Biochemist: The target is a short-chain alcohol dehydrogenase like protein: MADRLKGKRAVVTAAAAGIGRACAVAFAREGATVIATDINESGIASLTKEGIAEVAKLDVRSTADVNAFAKRVGKVDILLNAAGFVHHGTILECSEEDFDFSFDLNVKSMHRTIRAFLPDMLAGGGGSIVNISSCAALRPPANRYVYSASKAAVSLLTRAVALDFITKGIRCNSICPGTVETPSMLDRAAAQGPQGKEMFVSRQKMGRLGTADEIASMAVYLGSDESAFTTGVDLVVDGGYML

The starting design is a 94-residue minibinder: SSINFDKFKSFKSLYKFLKILLSFVDDKESKKELKKIIKKVKKAEGSSEETLEKLAKEGNEGYFNYFYRNNMSEEDSDLFNSQLKEGYDEALKS

The predicted pose of the binder on its target:
Amino acid sequence: MADRLKGKRAVVTAAAAGIGRACAVAFAREGATVIATDINESGIASLTKEGIAEVAKLDVRSTADVNAFAKRVGKVDILLNAAGFVHHGTILECSEEDFDFSFDLNVKSMHRTIRAFLPDMLAGGGGSIVNISSCAALRPPANRYVYSASKAAVSLLTRAVALDFITKGIRCNSICPGTVETPSMLDRAAAQGPQGKEMFVSRQKMGRLGTADEIASMAVYLGSDESAFTTGVDLVVDGGYML
Amino acid sequence: SSINFDKFKSFKSLYKFLKILLSFVDDKESKKELKKIIKKVKKAEGSSEETLEKLAKEGNEGYFNYFYRNNMSEEDSDLFNSQLKEGYDEALKS
């Protein structure tokens, strides 16, 4: 399973933990030159020990930070956008600030990175953009009003970018994960007793949580030339959650 | 269970909750940010309702930035908020 991304350069946002980290590591294992970024600089420091070529502090909420970073990095073959936030509440529990914050991080951060990297991708003959969305984009869970709306926006902006640059060598796709375990999630669930994990497990019709590596496998496919005919779609990886 | 910063109607309740939140965050930058906000709330005690609303918004941003810095999943967020629930309810009573 090596060399699927040989010769490719990749930028990964939110790479300190979870899906973003697993994607950065998986890309490096497949031969990509990976630049892994996060606002949490200490959280990405260890990635250089996992084959990651460069780690960089990046605040995807800052247009200036993103533009300066993209100018320094230049052309990449793969841009993976993994930053996100999950607001908990109905529309009545979503303040103006909660709404703005959710859209700024979940949606506008991707607008910033895509806008900053796309010119060099186009000049270089193309590339692949992979956006981490959610099953909430397709079927909203209760008490996730603004989160679901924001992830629907991610799925549709993905299609818009794909359409507008489809003849210029750009592919743009989203991944819609179901429930994915992380070390921090497992630690917090253990602190609440056995019922803390069981609620999340039962959501997947397969009867288990997904792993970040299972999401990363889809990201590798989407970053590779194997997916040359795949663009403008939501790729659901959810263990049957949405069935 | 959601954490709603609009519900803190006194500097005392906001201060109490931010101290509780500080005890649960574990990264250096989030601790530094929250300590700064907590200091502002303490210094502003007894001032206007407009100042309270502004500081509650800053507190909400500090809370949000913790999730952002740690790339917290939906499940992590649920569990973290569950850990905060008792302290949140107690702070609202002050």

Where do they meet?

Structural biologist: Mainly along binder helices 3 and 4. Helix 3 covers the target's hydrophobic F85, F101 and L105, while helix 4 faces its M185, R144, R188 and R203. All structures and binding effects here are computed, not measured.

Biochemist: Binder loop residue S73 only grazes target V86. What is your verdict on S73L?

Structural biologist: Very unfavourable; predicted binding falls sharply. No reliable pose emerges, so contacts cannot explain why.

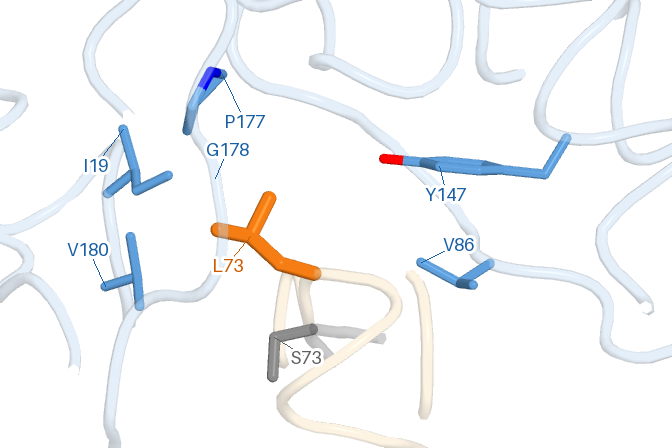
S73L near V86, Y147 and V180, with the old side chain gray, the new one orange and target residues blue. Dashes in these pictures mark polar contacts in a single prediction; a bond that most other predictions lack is treated as absent in the text.

Biochemist: In helix 4, D76 hydrogen-bonds to target S184 and the M185 backbone and pairs with R188, which binder Q83 also hydrogen-bonds to. Would you keep or drop D76E with Q83E?

Structural biologist: Keep it; predicted binding improves, making this the working design. E76 adds a hydrogen bond to target T182, and E83 takes over the R188 salt bridge. Either swap could be responsible.

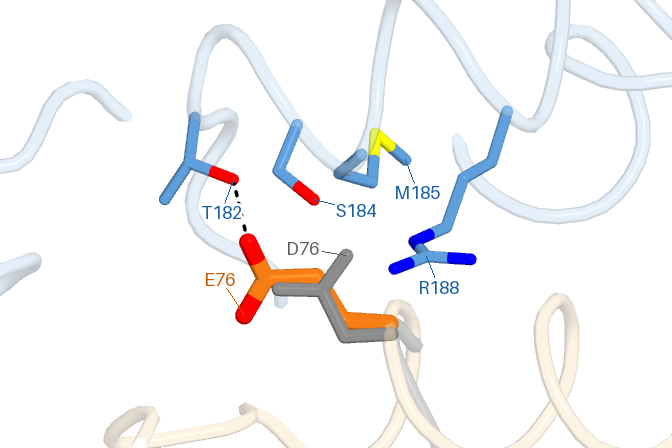
D76E with target T182, S184, M185 and R188.

Biochemist: E76 now hydrogen-bonds to target T182 and S184. True or false: E76N boosts affinity.

Structural biologist: False; computed affinity plunges, and the binder cannot be placed with confidence. Since aspartate and glutamate both fit, the negative charge probably matters.

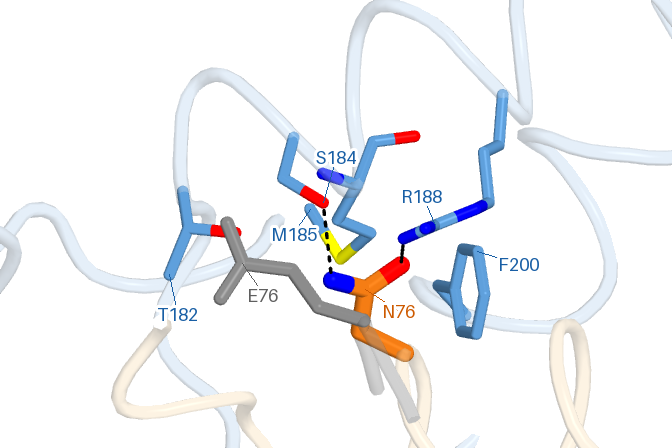
E76N with target T182, S184 and M185.

Biochemist: F64, in helix 3, rests against target F85, H87, D98 and F101. Does F64M weaken or strengthen the grip?

Structural biologist: It strengthens the modelled grip and joins the working design. M64 keeps those partners except H87. A flexible chain may fit this patch better than a rigid ring.

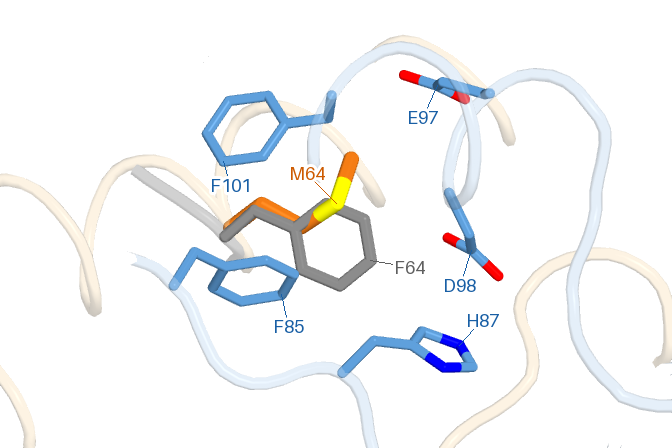
F64M with target F85, H87, D98 and F101.

Biochemist: Binder loop residue N71 hydrogen-bonds to target D38 and the A14 backbone, and E76 to target T182 and S184. Would I regret ordering N71V with E76F?

Structural biologist: Probably; predicted binding gets far worse, with no dependable pose. Neither new side chain can make those hydrogen bonds, though the blame cannot be divided.

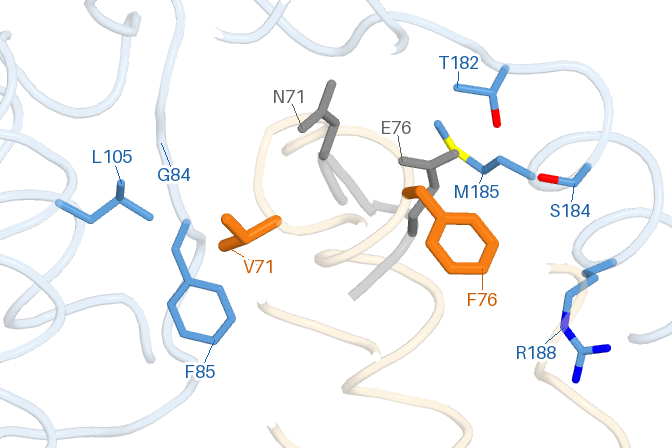
N71V and E76F with target F85, T182 and S184.

Biochemist: R69's backbone hydrogen-bonds to target N40, while E75 hydrogen-bonds to target T179 and pairs with R203. Your verdict on R69E with E75N?

Structural biologist: Strongly unfavourable; computed binding drops steeply and the placement becomes uncertain. Losing the R203 salt bridge could explain it, as could the charge reversal at 69.

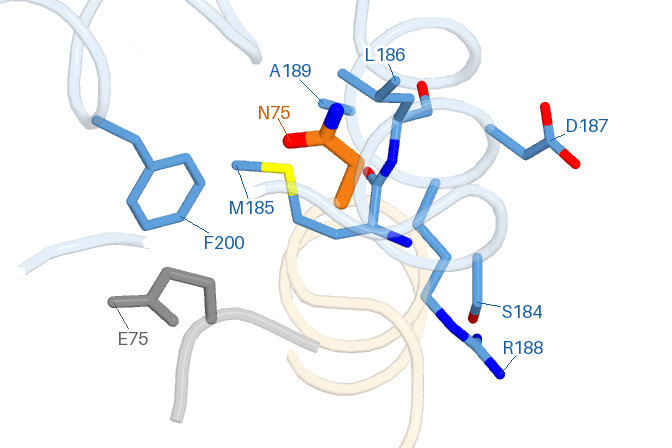
E75N, laid onto the earlier design's pose, with target M185, R188 and F200.

Biochemist: S2, near the binder's amino terminus, leans on target H88. Keep or drop S2A?

Structural biologist: Either way; predicted binding hardly shifts, so serine stays. A2 touches target E93 instead, suggesting the H88 contact is dispensable.

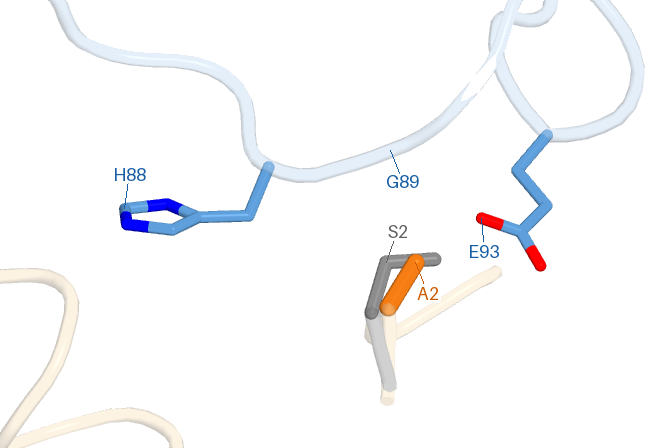
S2A with target H88, G89 and E93.

Biochemist: Nearby, N4 just brushes target E93. True or false: N4M raises affinity.

Structural biologist: False; expected affinity stays level, and N4 remains. M4 settles against E93, but binder S2 loses target H88 and N71 its hydrogen bond to target A14, perhaps offsetting any gain.

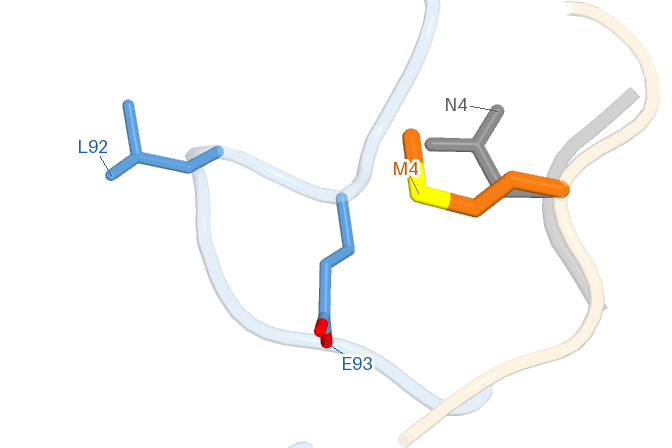
N4M with target L92 and E93.

Biochemist: In the working design, N71 hydrogen-bonds to target A14 and D38. Does N71Y loosen or tighten the grip?

Structural biologist: It loosens the predicted grip, so asparagine stays. Y71 lies against target A17 and G18 without either bond, and that packing seems a poor substitute.

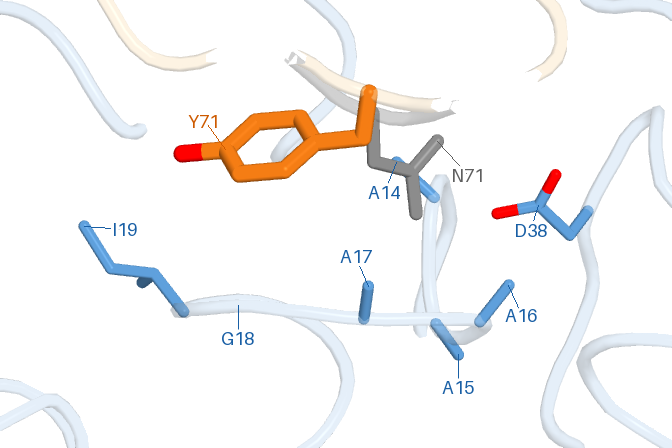
N71Y with target A14, A17, G18 and D38.

Biochemist: S2 touches target H88, and E61, in helix 3, has no steady partner. Would I regret S2A with E61L?

Structural biologist: No, modelled binding improves, and both enter the working design. A2 makes only glancing contacts, while L61 meets target F101. Since S2A alone is neutral, the gain likely comes from leucine covering that hydrophobic ring.

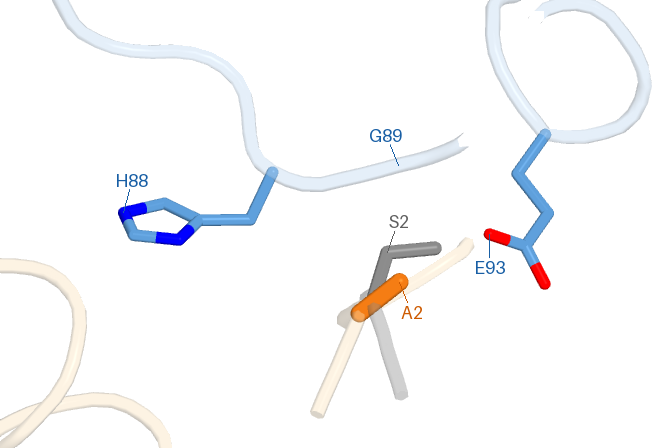
S2A beside target H88, G89 and E93.

Biochemist: E83 forms a salt bridge with target R188. How do you judge reverting it, E83Q?

Structural biologist: Neutral; predicted binding is flat, and E83 stays. Q83 hydrogen-bonds to R188, which apparently suffices. That points to D76E as the useful half of the earlier pair.

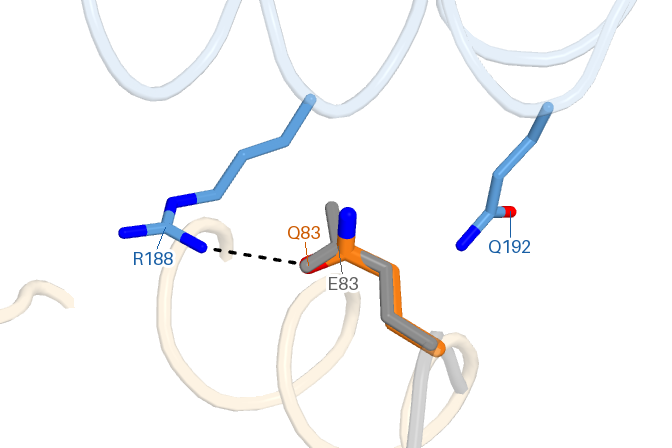
E83Q with target R188 and Q192.

Biochemist: N4 still scarcely reaches target E93. Would you keep the N4R variant?

Structural biologist: It makes little difference to computed binding, so it isn't carried forward. R4 rests on E93 but forms no salt bridge, perhaps why the opposite charge brings nothing.

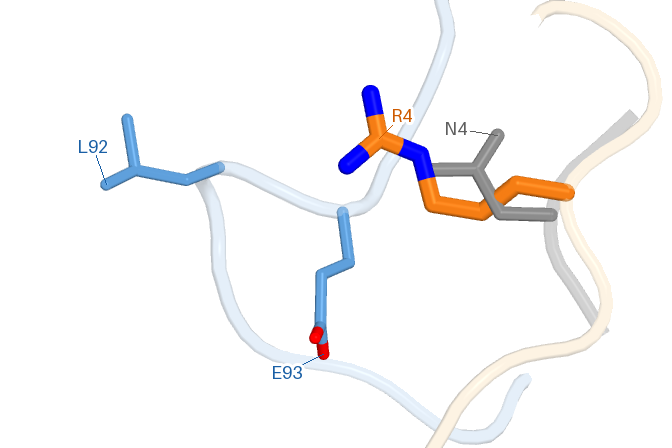
N4R with target L92 and E93.

Biochemist: Back to S73, skimming target V86. True or false: S73I boosts affinity.

Structural biologist: False; predicted affinity goes down, and serine stays. I73 contacts target T182 and M185, while binder E76 trades its T182 hydrogen bond for a salt bridge to target R188. With leucine also losing, this loop position seems to dislike hydrophobic bulk.

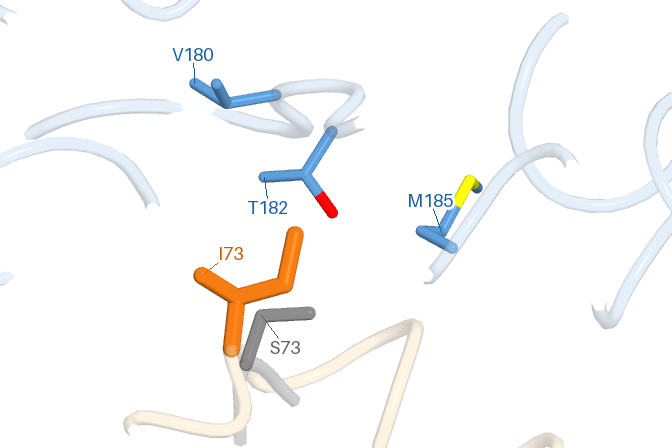
S73I with target V180, T182 and M185.

Biochemist: F80, in helix 4, lies against target R188. Does F80Y weaken or strengthen the hold?

Structural biologist: It weakens the modelled hold and is left out. Y80 still touches R188, and binder D78 even gains a hydrogen bond to target H88, so the contacts don't explain the loss.

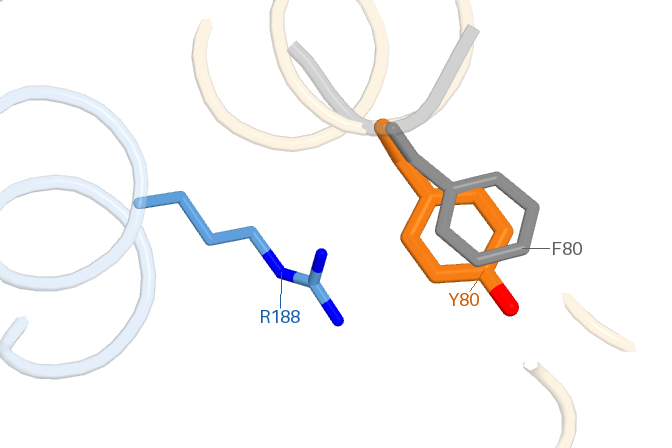
F80Y with target R188.

Biochemist: R69's backbone bonds to target N40, while N71 touches target A17 and hydrogen-bonds to D38. Would I regret ordering R69S with N71W?

Structural biologist: Probably; expected binding gets worse, so neither is kept. S69 preserves the backbone bond, but W71 sits against target G18 and loses D38. The resemblance to N71Y makes tryptophan a suspect, though R69S may contribute.

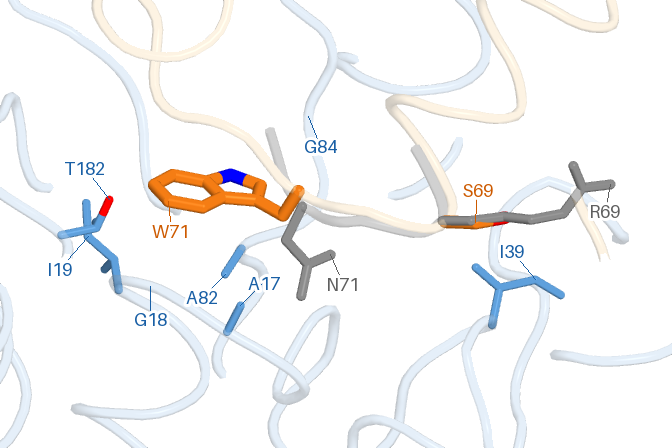
N71W and R69S with target A17, G18 and I39.

Biochemist: E75, in helix 4, bonds to target T179, pairs with R203 and touches M185 and F200. What is the verdict on E75F?

Structural biologist: Unfavourable; predicted binding goes down, and glutamate stays. F75 nestles among target residues including M185, L186, F200 and L209, and binder E74 picks up R203. The added packing apparently cannot replace E75's polar bonds.

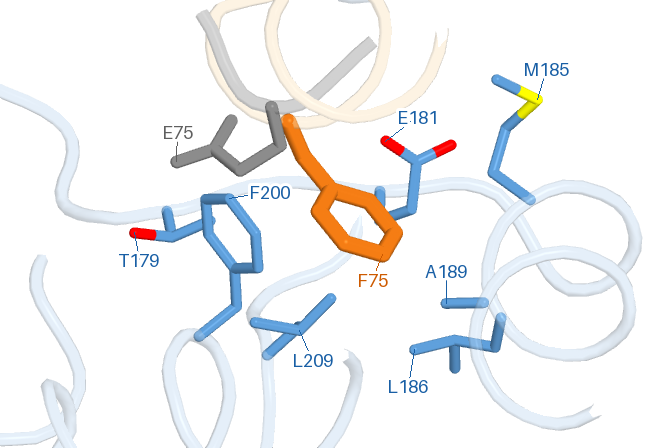
E75F with target T179, M185, L186, F200 and L209.

Biochemist: Its neighbour E74 touches target V86 and forms a salt bridge with R144. Keep or drop E74D?

Structural biologist: Either way; computed binding is about the same, so E74 remains. D74 retains both partners and adds a hydrogen bond to target H88. Either acid seems long enough here.

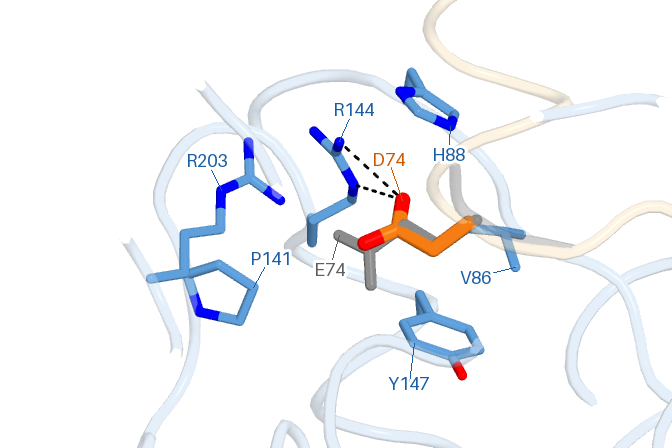
E74D with target V86, H88 and R144.

Biochemist: Which design comes out best overall?

Structural biologist: The one carrying S2A, E61L, F64M, D76E and Q83E, predicted to bind far better than the start: SAINFDKFKSFKSLYKFLKILLSFVDDKESKKELKKIIKKVKKAEGSSEETLEKLAKEGNLGYMNYFYRNNMSEEESDLFNSELKEGYDEALKS

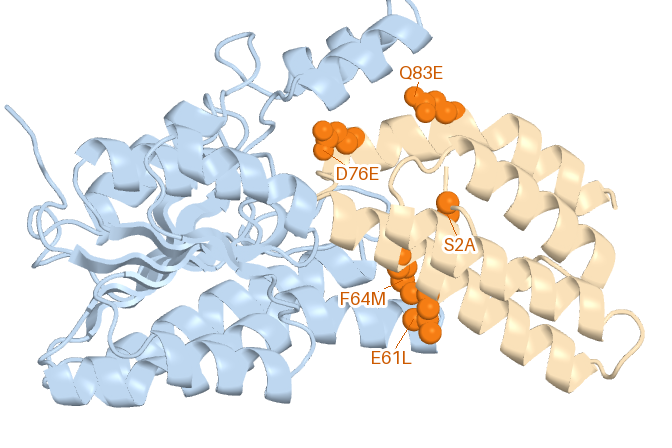
The final complex, with the target pale blue, the binder pale orange and side chains that differ from the start as orange spheres.

Biochemist: So what does this target want from a binder?

Structural biologist: On helix 3, the predictions favor hydrophobic side chains: leucine at 61 and methionine at 64, over the target's F85 and F101 patch. Binder Y68 also packs nearby and hydrogen-bonds to target D59, though no variant tests it. In the following loop, they favor asparagine at 71, bonding to target D38, and a small serine at 73.

On helix 4, they favor acids: glutamate at 75 for target T179 and R203, glutamate at 76 for target T182 and S184, and either acid at 74 for target R144. Binder positions 2, 4 and 83 tolerate the swaps tried. The predictions argue against aromatics at 71, hydrophobic bulk at 73, tyrosine replacing phenylalanine at 80, and removing the charge at 75 or 76.